# Editing a nanobody against (R)-2-hydroxyglutarate dehydrogenase

The target is (R)-2-hydroxyglutarate dehydrogenase (hgdH) from Acidaminococcus fermentans. The site consists mostly of loops, where hydrophobic side chains lie among charged ones.

Target sequence: MKVLCYGVRDVELPIFEACNKEFGYDIKCVPDYLNTKETAEMAAGFDAVILRGNCFANKQNLDIYKKLGVKYILTRTAGTDHIDKEYAKELGFPMAFVPRYSPNAIAELAVTQAMMLLRHTAYTTSRTAKKNFKVDAFMFSKEVRNCTVGVVGLGRIGRVAAQIFHGMGATVIGEDVFEIKGIEDYCTQVSLDEVLEKSDIITIHAPYIKENGAVVTRDFLKKMKDGAILVNCARGQLVDTEAVIEAVESGKLGGYGCDVLDGEASVFGKDLEGQKLENPLFEKLVDLYPRVLITPHLGSYTDEAVKNMVEVSYQNLKDLAETGDCPNKIK

Starting nanobody (VHH): QVQLQESGGGLVQPGSSLRLSCAASGFNFSTLWMAWVRQAPGKGPEWVSSIGHSGTRTWYATSVKGRFSISRDNPSKTLYLQMNSLRPEDSAVYYCARMNRVPEGYTYDYRGQGTQVTVSS

Numbering runs sequentially along each chain. At the center of the site, the target's Val177 and Phe178 are flanked by acidic Glu175, Asp176 and Glu179. Each mutant is made from the best design so far, called the template, and compared with it. All structures and outcomes here come from a prediction model, not from measurement, and real binding may differ.

## p.Thr31Val + p.Tyr106Ile

What happens when two hydroxyl-bearing residues turn aliphatic? The pair is expected to reduce affinity sharply. In the template, CDR1 Thr31 shares a backbone hydrogen bond with target Glu179, while CDR3 Tyr106 rests against target Val177, Phe178, Pro207 and Ile209. The mutant cannot be placed reliably, and neither edit can be blamed alone.

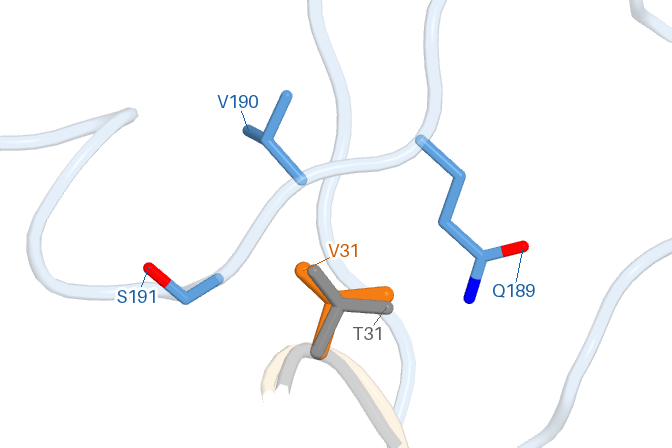
The p.Thr31Val edit near target Gln189, Val190 and Ser191, with the template laid onto the new pose (old side chain gray, new orange, target blue). Only one of the repeated predictions is pictured each time, with dashes for its possible hydrogen bonds; the text follows the consensus of the predictions, so the two can differ.

## p.Met99Phe + p.Tyr106Phe

Does CDR3 do better with two phenylalanines? The predicted effect is strongly negative. Binder Met99 only grazes target Phe178, and a rigid ring may fit poorly in its place, although Tyr106 also loses its hydroxyl. With the mutant's position uncertain, the contacts cannot settle the cause.

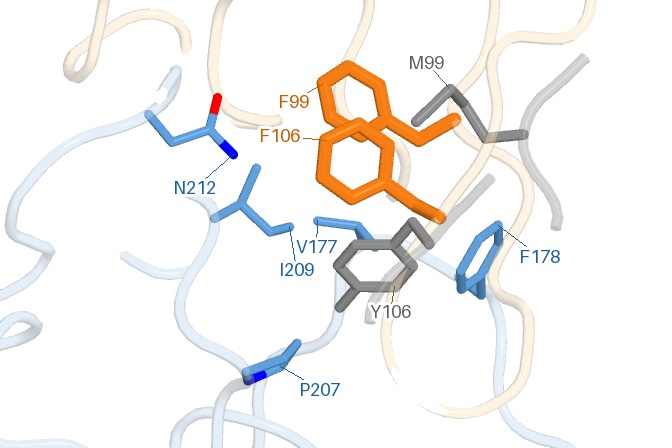
The edits p.Met99Phe + p.Tyr106Phe with target Val177, Phe178, Pro207 and Ile209.

## p.Thr31Ser + p.Met99Leu

How do serine in CDR1 and leucine in CDR3 fare? They come out slightly ahead in the prediction, and both enter the template. Binder Ser31 keeps the backbone bond to target Glu179 and adds another hydrogen bond to it, while Leu99, like methionine, just brushes target Phe178. Binder Tyr106 trades its packing against target Val177, Phe178 and Pro207 for a hydrogen bond to Glu211. The new polar contacts may help, but the credit cannot be divided.

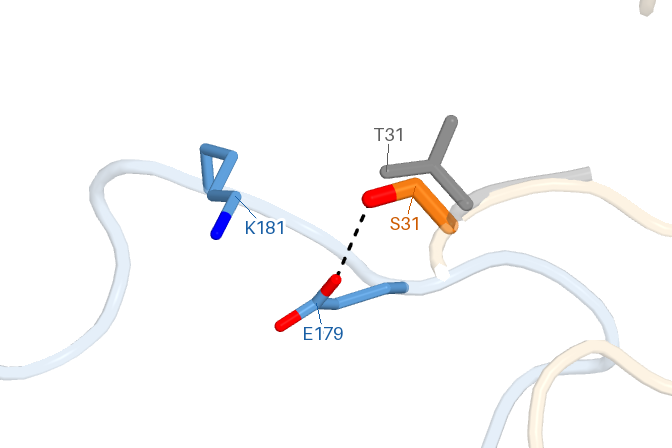
The p.Thr31Ser edit with target Glu179 and Lys181.

## p.Leu99Met + p.Arg101Gln

What if methionine returns and a CDR3 arginine becomes glutamine? This is computed to be highly unfavorable, with no dependable binding geometry. Binder Arg101 lies against target Phe178 and forms a salt bridge with Asp176, which neutral glutamine cannot do. Since the starting design accommodates Met99, the lost charge is the likelier cause.

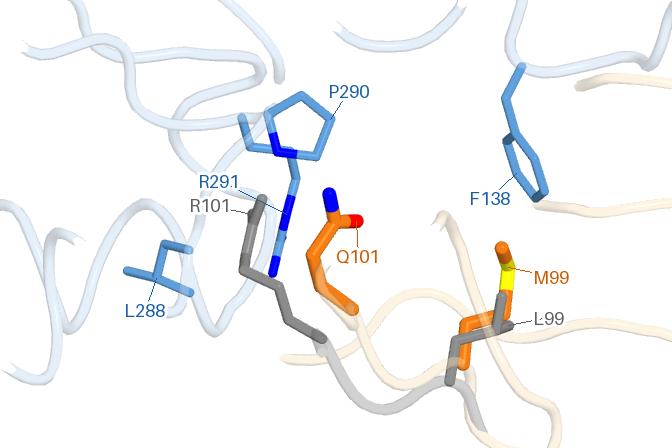
The edits p.Leu99Met + p.Arg101Gln, overlaid in the new pose, with target Phe138, Leu288, Pro290 and Arg291.

## p.Trp59Tyr

Can tyrosine stand in for tryptophan in CDR2? This single edit is predicted to be very harmful. Binder Trp59 covers target Val177 and Asn212, whereas the mutant finds no convincing placement. The smaller ring probably cannot supply the same broad surface.

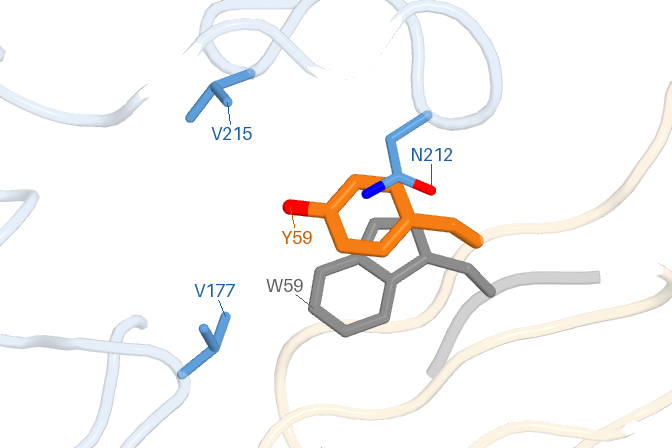
The p.Trp59Tyr edit with target Val177, Asn212 and Val215.

## p.Leu32Trp + p.Gly52Tyr

What do extra aromatic rings do at the center of the site? They leave the mutant far behind in the prediction, its docking unresolved. In the template, CDR1 Leu32 sits against target Phe178, and CDR2 Gly52 just reaches target Val177. Crowding at either position is plausible.

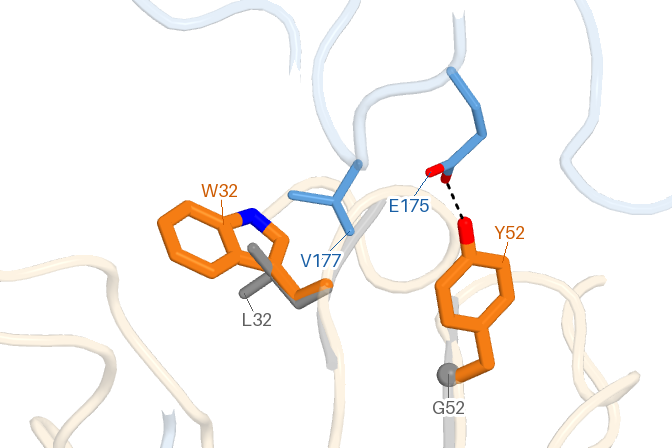
The edits p.Leu32Trp + p.Gly52Tyr, overlaid in the new pose, with target Glu175 and Val177.

## p.Ser30Phe + p.Ser31Arg

How does CDR1 respond to a ring and a positive charge? A large drop in affinity is expected. Binder Ser30 skims target Glu179, and Ser31 hydrogen-bonds to it. Arginine could in principle pair with that acid, but no trustworthy complex emerges, perhaps because one or both replacements are too large.

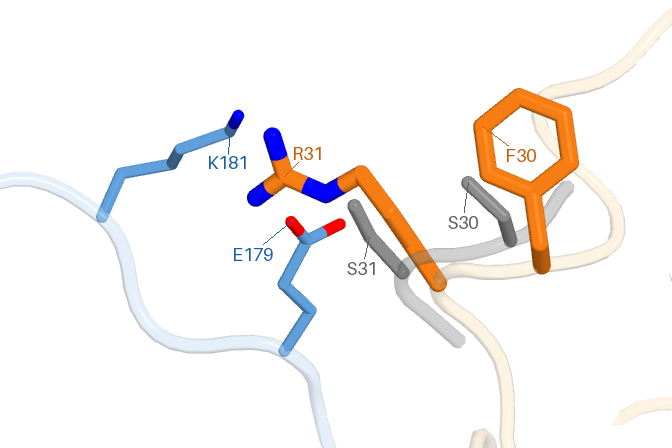
The edits p.Ser30Phe + p.Ser31Arg with target Glu179 and Lys181.

## p.Arg57Lys

Are arginine and lysine interchangeable here in CDR2? The swap is computed to be strongly unfavorable and leaves the binder's position in doubt. Binder Arg57 forms a salt bridge with target Glu175 and leans on Leu192. Lysine keeps the charge, so arginine's reach or flat guanidinium group is probably what matters.

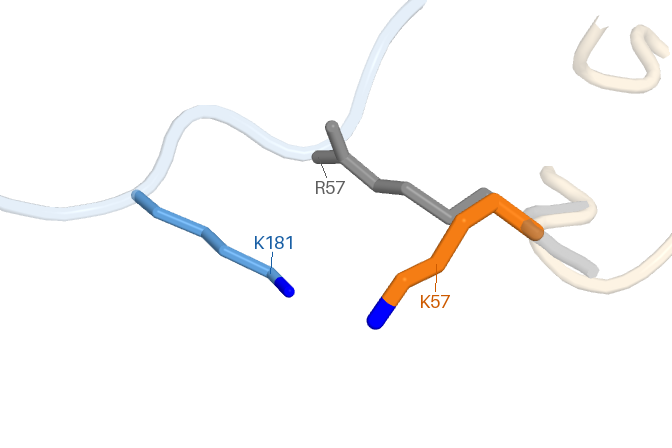
The p.Arg57Lys edit, overlaid in the new pose, with target Lys181.

## p.Asn28Asp + p.Gly52Ser

What follows from an acid in CDR1 and a serine in CDR2? Together they are expected to enhance affinity, and both are carried forward. Binder Asn28 has only glancing contact with target Glu179 and Lys181; Asp28 forms a salt bridge with Lys181, despite the like charge of Glu179 nearby. Binder Ser52 nestles against target Val177, which glycine hardly reaches. Binder Tyr106 also regains target Val177, Phe178 and Pro207, releasing Glu211. Either edit, or both, could account for the gain.

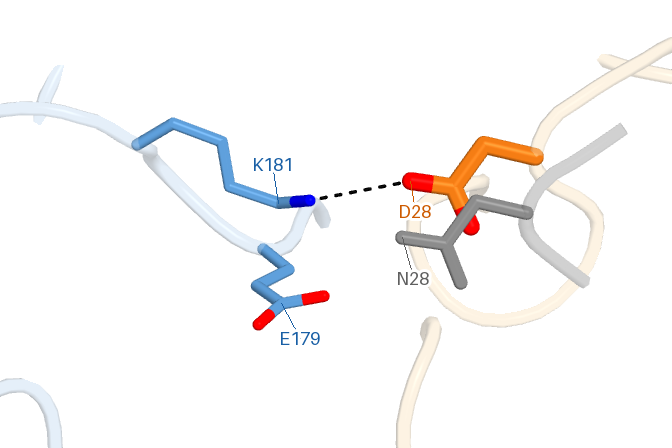
The p.Asn28Asp edit with target Glu179 and Lys181.

## p.Ser52Gly + p.Trp59Thr

What if two CDR2 residues shrink? The predicted effect is heavily negative, and the complex is poorly defined. Binder Ser52 and Trp59 both press on target Val177, with Trp59 also meeting Asn212. Earlier templates manage with Gly52, so suspicion falls mainly on losing tryptophan, consistent with p.Trp59Tyr.

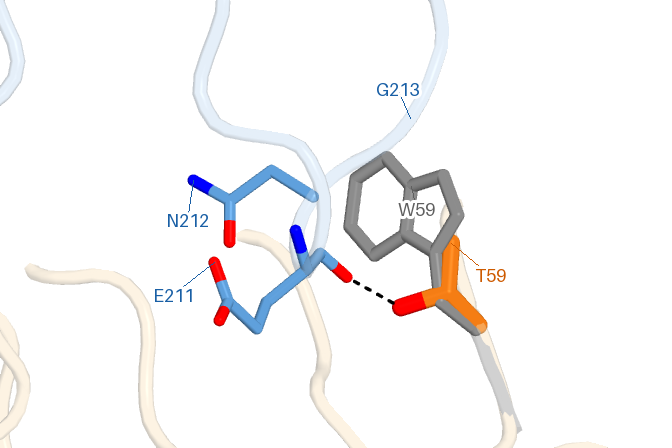
The p.Trp59Thr edit, overlaid in the new pose, with target Glu211, Asn212 and Gly213.

## p.Trp33Met

And what about replacing the CDR1 tryptophan with methionine? This edit is predicted to be helpful and joins the template. Binder Trp33 contacts target Val177, Phe178, Ile209 and Asn212; Met33 keeps Val177 and Phe178, while binder Pro103 picks up target Phe97. The contacts alone hardly explain the gain, but a flexible chain may let the surrounding loops settle better.

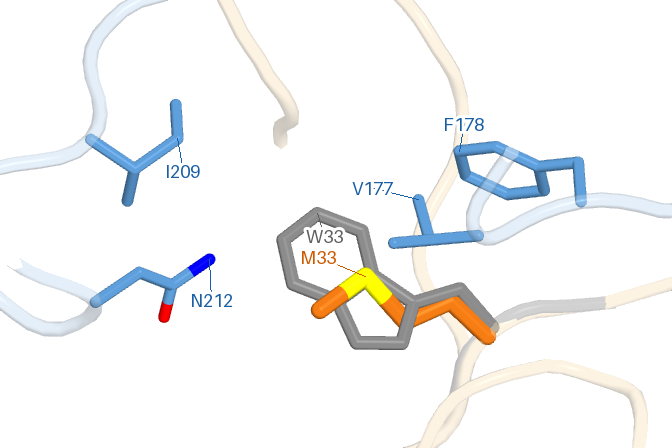
The p.Trp33Met edit with target Val177, Phe178, Ile209 and Asn212.

## p.Asp28Tyr + p.Met33Tyr

Where do two tyrosines in CDR1 leave the design? It comes out far behind in the prediction, without a credible arrangement on the target. Tyrosine cannot reproduce binder Asp28's salt bridge to target Lys181, and its polar tip may suit target Val177 and Phe178 less than Met33 does. Size alone is an unlikely explanation at position 33, where earlier templates hold tryptophan.

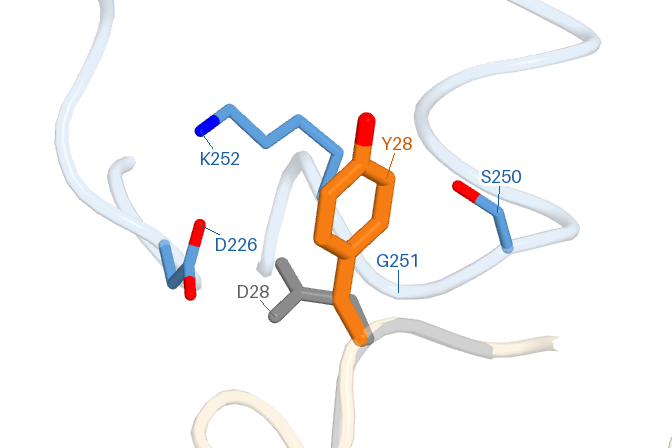
The p.Asp28Tyr edit, overlaid in the new pose, with target Asp226, Ser250, Gly251 and Lys252.

## p.Tyr106Thr

What happens when a CDR3 tyrosine becomes threonine? The edit is predicted to be harmless but no improvement, so the template stays. Binder Tyr106 packs against target Val177, Phe178, Pro207 and Ile209, whereas Thr106 merely grazes Ile209, and binder Pro103 leaves target Phe97 and Pro99. New contacts may compensate: binder Trp59 hydrogen-bonds to the backbone of target Asn212, and binder Glu104 forms a salt bridge with target Lys331.

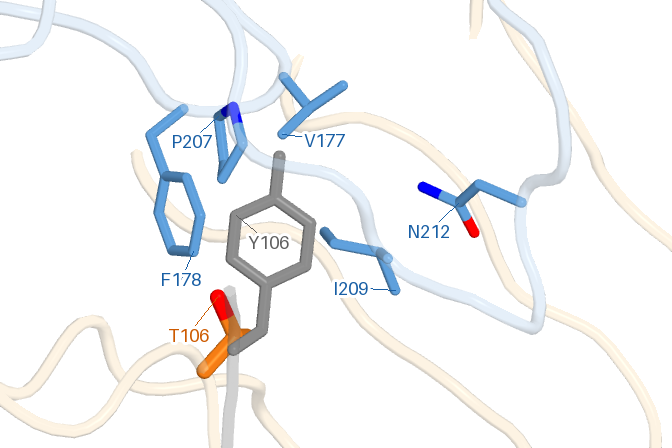
The p.Tyr106Thr edit with target Val177, Phe178, Pro207 and Ile209.

## p.Arg101Lys

Can lysine take arginine's place in CDR3? The predicted effect is about neutral, and the template keeps arginine. Binder Lys101 preserves the salt bridge to target Asp176 and, along with binder Leu99, packs against Phe178. Binder Trp59 and Glu104 gain hydrogen bonds to the backbones of target Asn212 and Thr80, respectively. Taken with the glutamine mutant, this suggests that position 101 chiefly needs a positive charge.

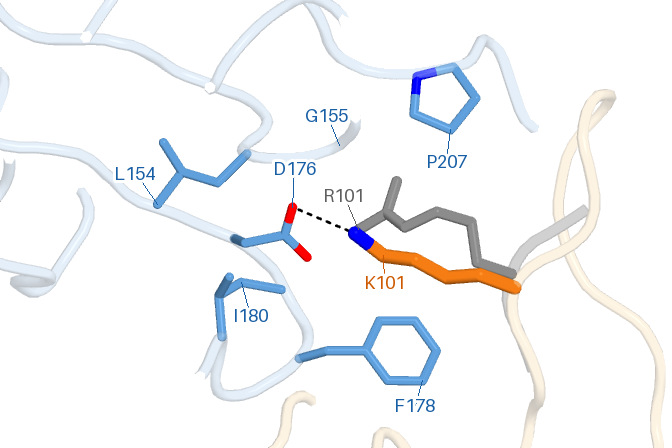
The p.Arg101Lys edit with target Gly155, Asp176, Phe178 and Ile180.

## The best design and what the target wants

The best design carries p.Asn28Asp + p.Thr31Ser + p.Trp33Met + p.Gly52Ser + p.Met99Leu. It comes out far ahead of the start in the prediction, with a confidently modelled interface.

Its sequence: QVQLQESGGGLVQPGSSLRLSCAASGFDFSSLMMAWVRQAPGKGPEWVSSISHSGTRTWYATSVKGRFSISRDNPSKTLYLQMNSLRPEDSAVYYCARLNRVPEGYTYDYRGQGTQVTVSS

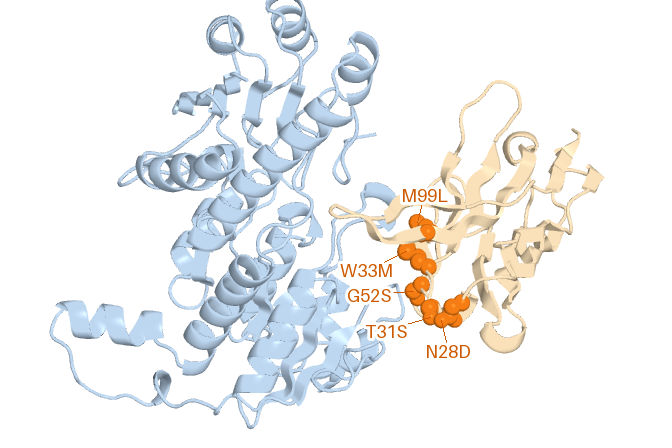
The whole final complex, with the target pale blue, the binder pale orange and side chains that differ from the start as orange spheres.

The predictions favor a close fit around target Val177 and Phe178, with leucine at binder position 32, flexible methionine at 33, small serine at 52 and broad tryptophan at 59. Binder Ser31 and His53 hold the same loop through backbone hydrogen bonds to Glu179 and Val177, although His53 is never varied.

Around this core they favor matched charges: binder Arg57 for target Glu175, arginine or lysine at 101 for target Asp176, and possibly Asp28 for target Lys181. Binder Pro103 and Glu104, also unvaried, extend the interface to target Phe97, Pro99 and Arg235. Position 106 accepts tyrosine or threonine.

The predictions argue against shrinking binder Trp59 or putting lysine at 57. Paired edits suggest, less certainly, avoiding a neutral residue at 101 and added bulk at 28, 30 to 32, 52 and 99.